The target is Topoisomerase II: MRILMPLVVLMSLLTNPARASDDGSAAQSVIRAQEQALARDDGPTAYAQAAPEIQALFPTVDVFMAMVRSGYPPIYRHRSFEFGPSQAADGTIAQRVHIVDAEGEAWEALYTLRTLPDGSLKITGCSLLKAGQSV

Our starting nanobody, numbered sequentially along its chain: QVQLVESGGGVVQPGRSLRLSCAASGFTSSDFLMGWYRQAPGKQRELVAQINDEGDNINYADSVKGRFTISRDNSKNTMYLQMNSLKPEDTAVYYCAKFSSDGTEDNRFYWGQGTQVTVSS

A model of the two together, with the target as the first chain:
């Protein structure tokens, strides 16, 4: 099974890149809530930000936290975590984050989020690439 | 590229044991969380067991705790599932999974082809 979200949609309307977009502020709040929860090892709060499809693959808080610690060390522990551009289309948001990990290596994260039928915004995935690599 | 190949499945009687192996052919597999999932006919794929790269953080589904043991040998890039006291309810296709954050957008999960385990009298 793949948790790969093609980010082929559509941007086109970004006429004002001067700051993180207002459309992206909800995504940034969700991502920040998870980042802060991870920083304090608050598994339940971090897990709550994940979409149902992620929770299905990692069906308990403990399983989810083990995945984050092992598969996403720069997100779990870092020196800096700075939001970059966001793009939104059709209820899906892509949000870039610039990370410096605990060893000083630079990373680019691409979070994807979607709005659930109840109106809540949840994280559907995160790809992580060392700076200088193509995304 | 990472490939995952499961082996060790078969048909056994209830109460017997099997040992599954998952051979990873990839150069950074020791940095990864790995796991076993299973899918019975007509059911969704479910987590069986999960093990971190160091082998010191392990999680089991409640239905297999005390009967199954996950382990890994990073020198051989191989993960194992020792399945004791097998029950008919353990009948499923068993999949090896690897979770990666290596910066590729194509796939954060790598799956094997699956190996059939059938527990019947």
């Amino acid at each position: 099974m793949r948790i790969l979200m093609p980010l082929v949609v559509l941007m086109s309307l970004l006429t004002n890149p001067a700051r993180a977009s207002d459309d992206g502020s909800a995504a940034q709040s969700v991502i920040r809530a998870q980042e802060q929860a991870l920083a304090r090892d608050d598994g339940p709060t971090a897990y709550a930000q994940a979409a149902p499809e992620i929770q299905a693959l990692f069906p308990t808080v403990d399983v989810f936290m083990a995945m984050v610690r092992s598969g996403y060390p720069p997100i779990y522990r870092h020196r800096s975590f700075e939001f970059g551009p966001s793009q939104a289309a059709d209820g899906t948001i892509a949000q870039r984050v610039h990370i410096v990990d605990a060893e000083g290596e630079a990373w680019e994260a691409l979070y994807t989020l979607r709005t659930l039928p109840d109106g809540s915004l949840k994280i559907t995935g995160c790809s992580l690439l060392k700076a200088g690599q193509s995304v | 590229q990472v490939q995952l190949v499961e082996s060790g499945g078969g048909v056994v009687q209830p109460g017997r044991s099997l040992r599954l192996s998952c051979a990873a052919s990839g150069f950074t597999s020791s940095d990864f969380l790995m796991g076993w999932y299973r899918q019975a006919p007509g059911k969704q794929r479910e987590l069986v067991a999960q093990i971190n790269d160091e082998g010191d953080n392990i999680n089991y589904a409640d239905s297999v705790k005390g009967r199954f043991t996950i382990s890994r040998d990073n020198s051989k890039n191989t993960m194992y599932l020792q399945m004791n006291s097998l029950k008919p309810e353990d009948t499923a296709v068993y999949y090896c999974a690897k979770f990666s954050s290596d910066g590729t957008e194509d796939n954060r999960f790598y799956w094997g082809q699956g190996t059939q385990v059938t527990v019947s009298s």

Every structure and outcome here comes from computer prediction, not measurement.

## Step 1

We change the binder's glutamine 50 to phenylalanine, glycine 103 to tyrosine and threonine 104 to tyrosine, and modeled binding improves. Phe50 extends the old contact with target Val63 to Ala66 and Met67. In CDR3, two weakly engaged positions now rest against target Leu129, and Tyr103 forms a backbone hydrogen bond with target Leu128. The rings plausibly cover more hydrophobic surface, though we can't divide the credit. This becomes the parent, the design we edit next.

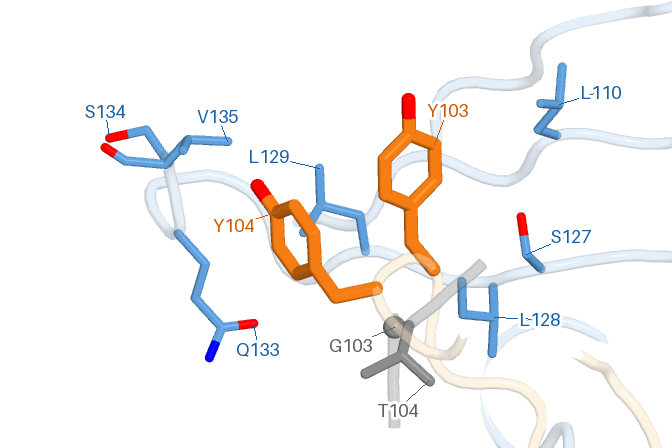
Glycine 103 and threonine 104 to tyrosine near target Leu128 and Leu129, with old side chains gray, new ones orange and the target blue. Dashes in these pictures mark polar contacts in a single prediction; a bond that most other predictions lack is treated as absent in the text.

## Step 2

Should we adopt serine 101 to proline and arginine 108 to glutamate, the target is predicted to be held more weakly. Glu108 gains a hydrogen bond to target Cys126, but proline, lacking serine's hydroxyl, loses the one to target Gly71's backbone. That loss may outweigh the gain.

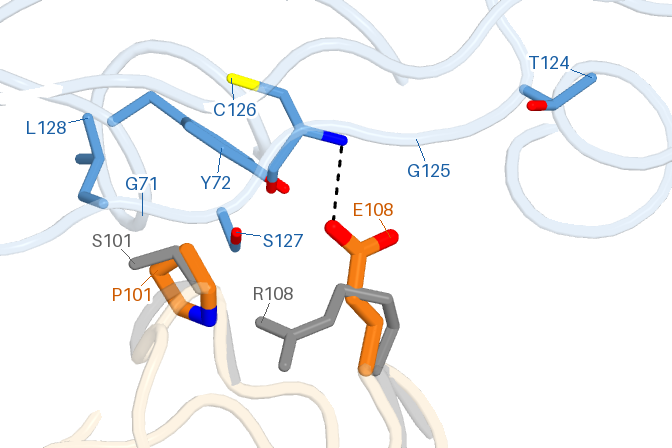
Serine 101 to proline and arginine 108 to glutamate, near target Gly71 and Cys126.

## Step 3

If I had to sum up threonine 28 to serine, serine 101 to proline and arginine 108 to proline, the prediction is far worse. The bond to target Gly71 goes again, Pro108 has no lasting contact, and binder Asn57 loses its bonds to target Ala66 and Ser70. Position 28 stays outside the interface.

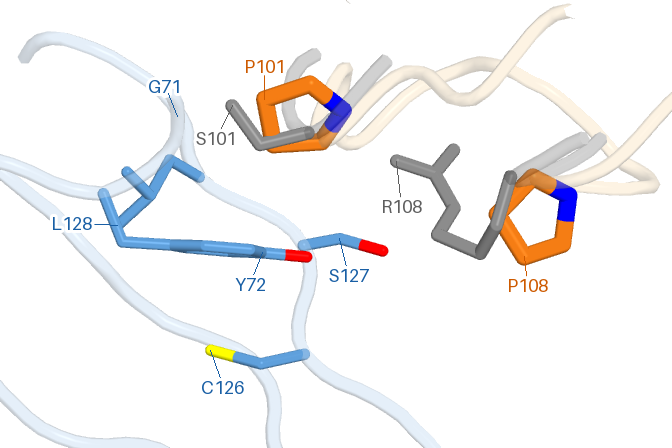
Serine 101 and arginine 108 to proline, near target Gly71, Tyr72 and Cys126.

## Step 4

The variant with asparagine 57 to valine and aspartate 102 to glycine is a weaker predicted binder than the parent. Valine's side chain cannot replace asparagine's hydrogen bonds to target Ala66 and Ser70, and glycine may loosen CDR3. The binder shifts, taking its Tyr104 off target Leu129.

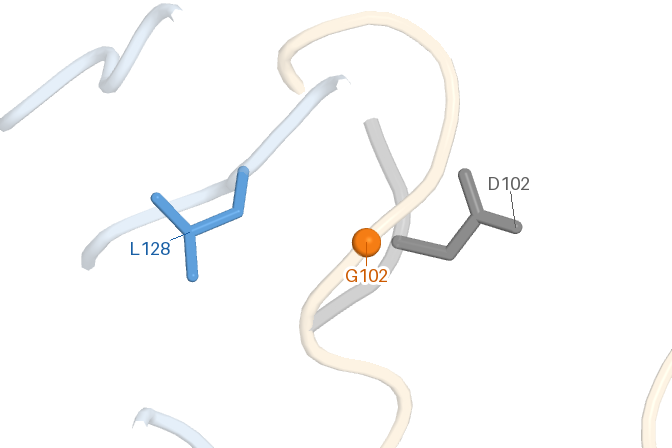
Aspartate 102 to glycine, beside target Leu128.

## Step 5

Asparagine 57 to tyrosine and arginine 108 to phenylalanine, versus the parent: predicted stronger. Arg108 only grazes the target, whereas Phe108 settles against target Ile54, Phe58 and Tyr72, a hydrophobic patch likely to suit a ring better than a charge. Tyr57 trades hydrogen bonds for packing against target Ala66, and binder Phe32 gains contacts. Both edits carry forward.

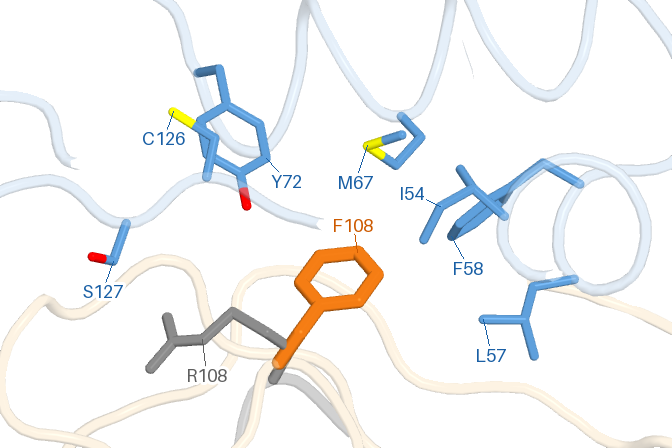
Arginine 108 to phenylalanine, near target Ile54, Phe58 and Tyr72.

## Step 6

Here we model phenylalanine 50 to glutamine, glutamate 54 to aspartate and phenylalanine 108 to arginine, and predicted binding is badly impaired. The variant cannot be placed reliably. In the parent, both rings touch target Phe58 while binder Glu54 has no regular partner, so I suspect the lost rings.

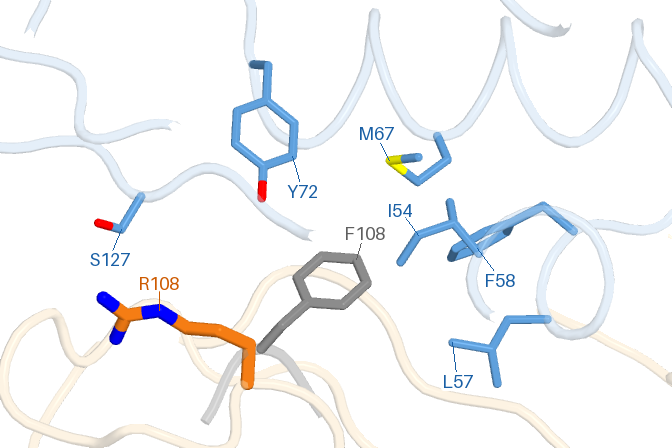
Phenylalanine 108 to arginine, overlaid on the parent's pose near target Ile54 and Phe58.

## Step 7

Should we take phenylalanine 50 to serine and serine 101 to proline, the expected hold is far weaker. We remove a ring lying against target Phe58 and Val63, and the hydroxyl near target Gly71. Without a trustworthy pose, we can't tell which matters more.

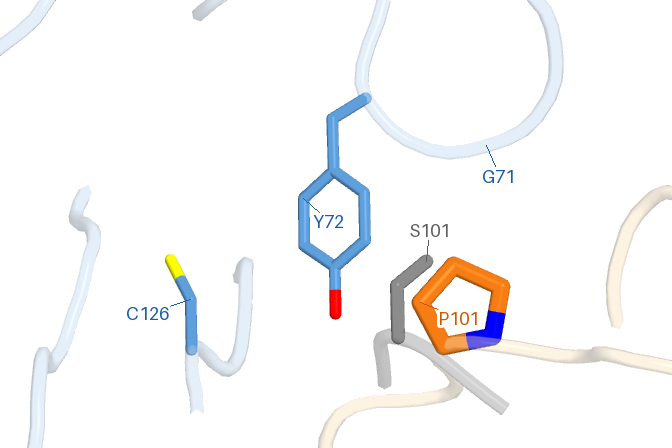
Serine 101 to proline, with target Gly71, Tyr72 and Cys126.

## Step 8

My summary of phenylalanine 50 to glutamine with phenylalanine 108 to arginine: computed to be far worse. Again the placement is uncertain. This is step 6 without the edit at 54, so replacing the two rings is enough to cause the drop.

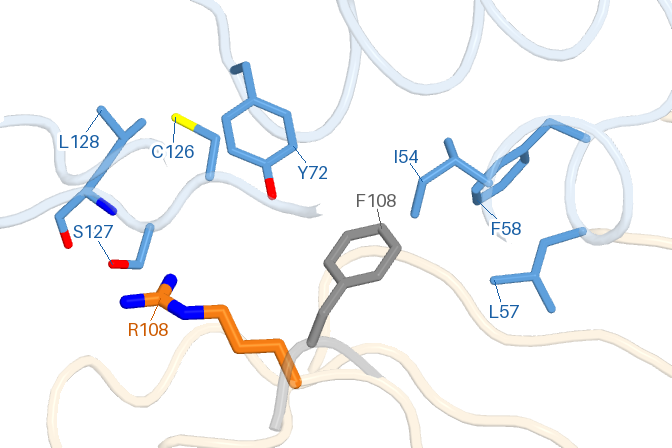
Phenylalanine 108 to arginine, overlaid on the parent's pose near target Phe58 and Tyr72.

## Step 9

With leucine 33 to phenylalanine, serine 100 to glycine and tyrosine 103 to proline, we get a much weaker predicted binder. Proline has no backbone NH to donate, and position 103 loses both its bond to target Leu128 and its contact with target Leu110. Phe33 reaches more of the target helix, but its neighbor Phe32 loses contacts there as the binder moves.

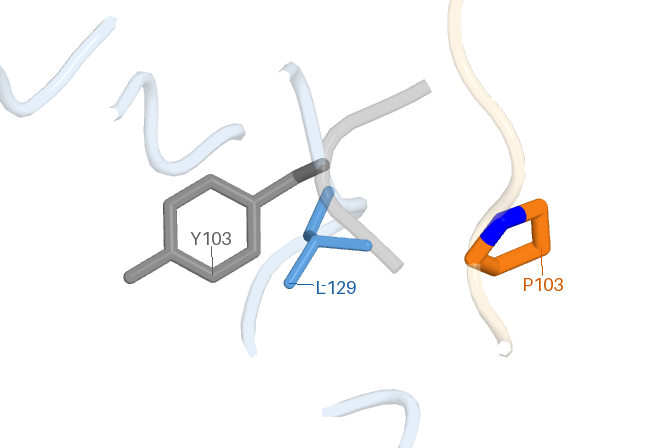
Tyrosine 103 to proline near target Leu129, with the parent overlaid on the new pose.

## Step 10

Phenylalanine 99 to leucine, serine 101 to proline and aspartate 102 to tryptophan, against the parent: predicted far weaker. Leu99 leaves target Phe58 for Met67, Gly71 and Tyr72, and Trp102 finds target Val135. But position 101 loses its hydrogen bonds to both target Gly71 and Leu128, which may unmoor the loop.

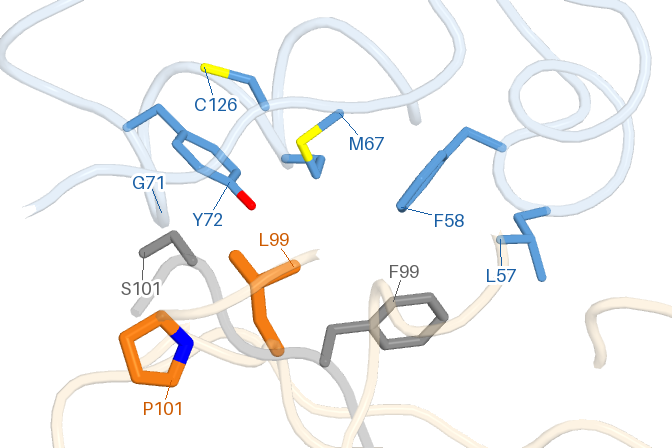
Serine 101 to proline and phenylalanine 99 to leucine, near target Phe58, Gly71 and Tyr72.

## Step 11

I'll flag phenylalanine 32 to methionine with leucine 33 to phenylalanine: probably much looser, by prediction. Phe32 lies across target Met67, Ser70, Gly71 and Tyr72, and methionine keeps none of that. Phe33 gains contacts, but as in step 9 the binder shifts, perhaps to accommodate its bulk.

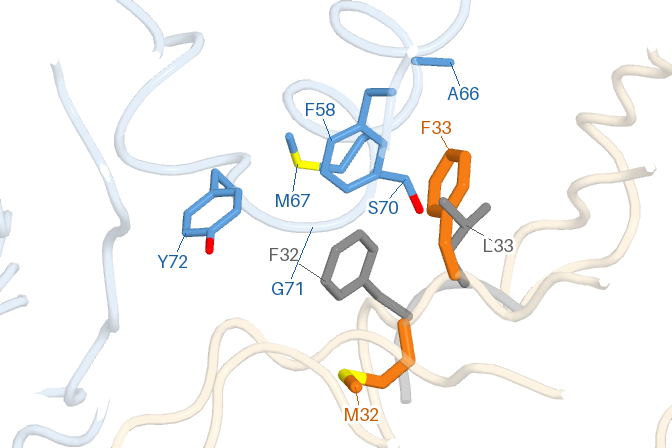
Phenylalanine 32 to methionine and leucine 33 to phenylalanine, near target Met67 and Ser70.

## Step 12

Now we model serine 101 to proline, aspartate 102 to serine and tyrosine 103 to serine, and computed binding falls sharply. The bond to target Gly71 disappears, and little Ser103 gives up target Leu110, Leu128 and Leu129. Serine could still make the backbone bond, so the ring may be what holds that backbone in place.

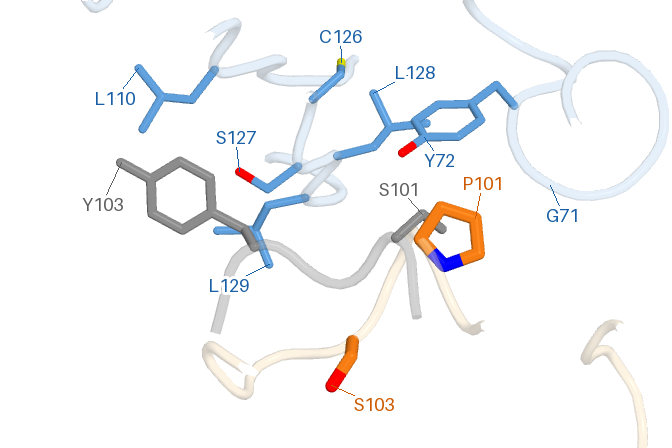
Serine 101 to proline and tyrosine 103 to serine, near target Gly71, Leu110 and Leu129.

## Step 13

Should we adopt asparagine 59 to phenylalanine, tyrosine 104 to leucine and phenylalanine 108 to histidine, the predicted grip is far weaker. Phe59 meets target Val63, and Leu104 keeps target Leu129. The more polar His108 abandons the hydrophobic patch for hydrogen bonds with target Cys126 and Ser127, plausibly a poor exchange.

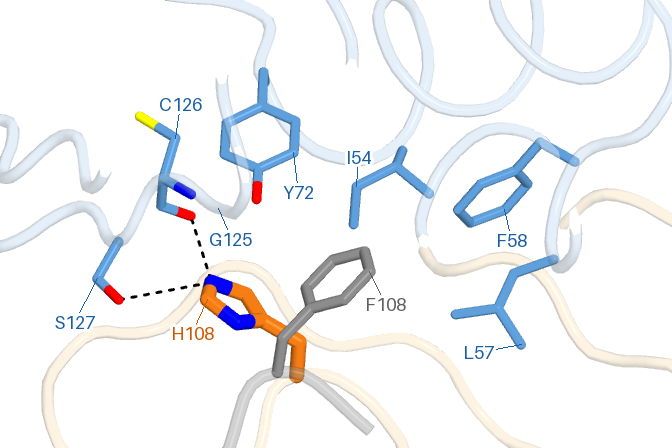
Phenylalanine 108 to histidine, with target Phe58, Cys126 and Ser127.

## Step 14

In a word, the prediction for serine 29 to leucine, phenylalanine 50 to glutamine and tyrosine 57 to asparagine is better. Their own contacts don't explain it: Leu29 is off the interface, and Gln50 and Asn57 only brush it. The binder resettles, with its Asp53 bonding to target Ser70 and its Phe99 reaching target Met67, while its Phe32 loses contacts. This is our new parent. Since Gln50 is tolerated here, suspicion for step 8 leans toward Arg108.

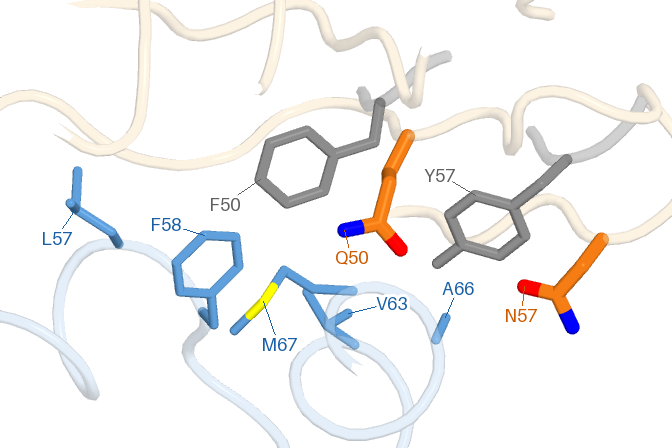
Phenylalanine 50 to glutamine and tyrosine 57 to asparagine, near target Val63 and Ala66.

## Step 15

The variant with leucine 29 to isoleucine, asparagine 57 to tyrosine and phenylalanine 109 to alanine is predicted to bind far more weakly. No dependable pose emerges. An earlier parent accommodates Tyr57, and Leu29 sits off the interface, so I suspect the loss of Phe109's ring against target Phe58.

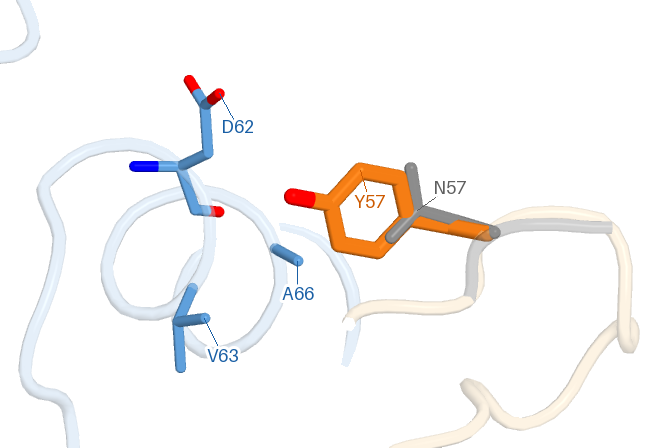
Asparagine 57 to tyrosine, overlaid on the parent's pose near target Val63 and Ala66.

## Step 16

Glutamine 50 to tyrosine, asparagine 59 to leucine and tyrosine 104 to isoleucine, versus the parent: computed much weaker. The first two add packing around target Val63, but position 104 gives up target Leu129 and Val135 for Ser127. More contact on the helix apparently doesn't compensate.

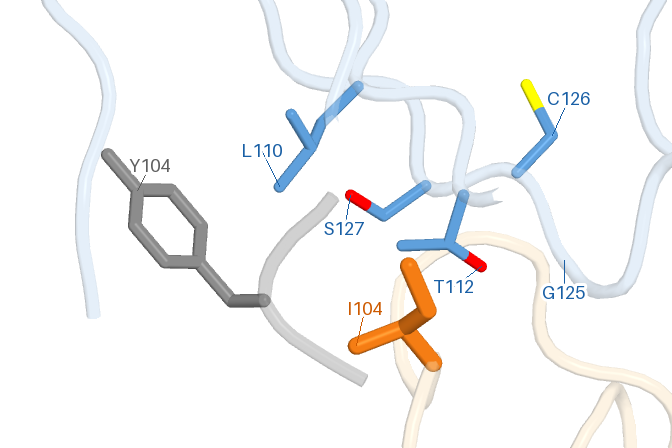
Tyrosine 104 to isoleucine near target Leu110 and Ser127, with the parent overlaid on the new pose.

## Step 17

Let me flag asparagine 52 to leucine, asparagine 57 to aspartate and tyrosine 103 to isoleucine: expected to be looser than the parent. Leu52 gains target Ala66 as Asp57 drifts away. Ile103 loses the packing against target Leu110 and Leu129 and the backbone bond to target Leu128, probably the larger cost.

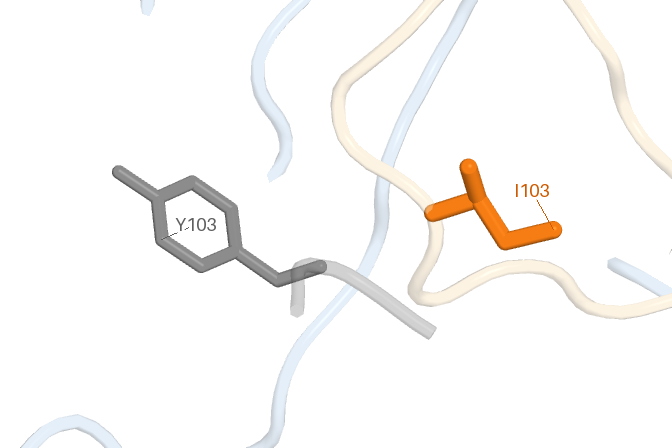
Tyrosine 103 to isoleucine, with the parent overlaid on the new pose and no target residue near enough to draw.

## Step 18

We model serine 101 to proline, aspartate 102 to asparagine and phenylalanine 109 to leucine, and predicted binding is impaired. The bond to target Gly71 is lost, and binder Trp111 leaves target Leu57. Leu109 still covers target Phe58, which may be why this drop is milder than step 15's.

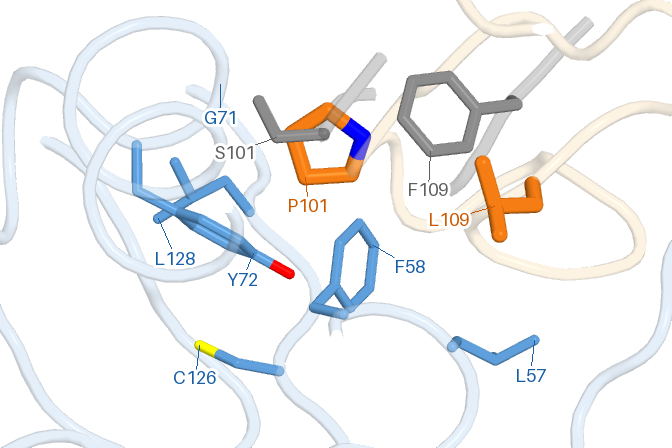
Serine 101 to proline and phenylalanine 109 to leucine, near target Leu57, Phe58 and Gly71.

## What the target wants

The best design comes from step 14 and is predicted to bind far better than the start. It carries Leu29, Tyr103, Tyr104 and Phe108, with positions 50 and 57 back at their starting residues.

Here is its sequence: QVQLVESGGGVVQPGRSLRLSCAASGFTLSDFLMGWYRQAPGKQRELVAQINDEGDNINYADSVKGRFTISRDNSKNTMYLQMNSLKPEDTAVYYCAKFSSDYYEDNFFYWGQGTQVTVSS

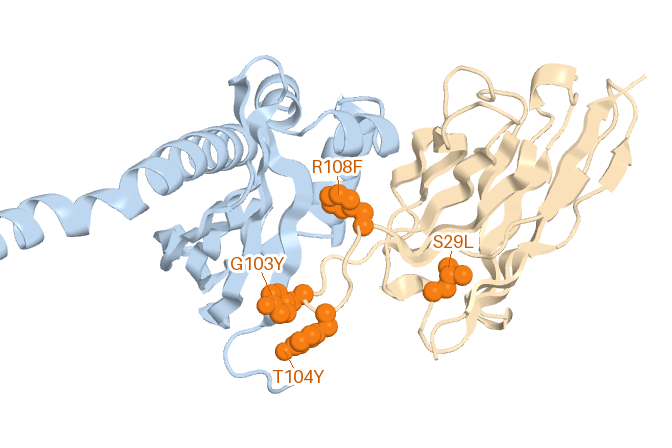
The final complex, with the target pale blue, the binder pale orange and side chains that differ from the start as orange spheres.

The predictions favor an aromatic CDR3. Binder Phe99, Phe108 and Phe109 gather around target Phe58, while binder Tyr103 and Tyr104 cover the strand around target Leu129. Binder Ser101 bonds to target Gly71 and, with Tyr103, pairs backbone to backbone with target Leu128.

Around that core, the favored design keeps hydrophobic framework residues Tyr37, Leu47 and Trp111 against the target's Leu57 to Val63 stretch, with binder Leu33 and polar Asp53 meeting target Ser70. Binder positions 50 and 57 don't require rings.

The predictions disfavor proline at 101, polar or charged residues at 108, phenylalanine at 33, and giving up the rings at 103, 104 or 109. These edits always come in company, so take each preference as an inference.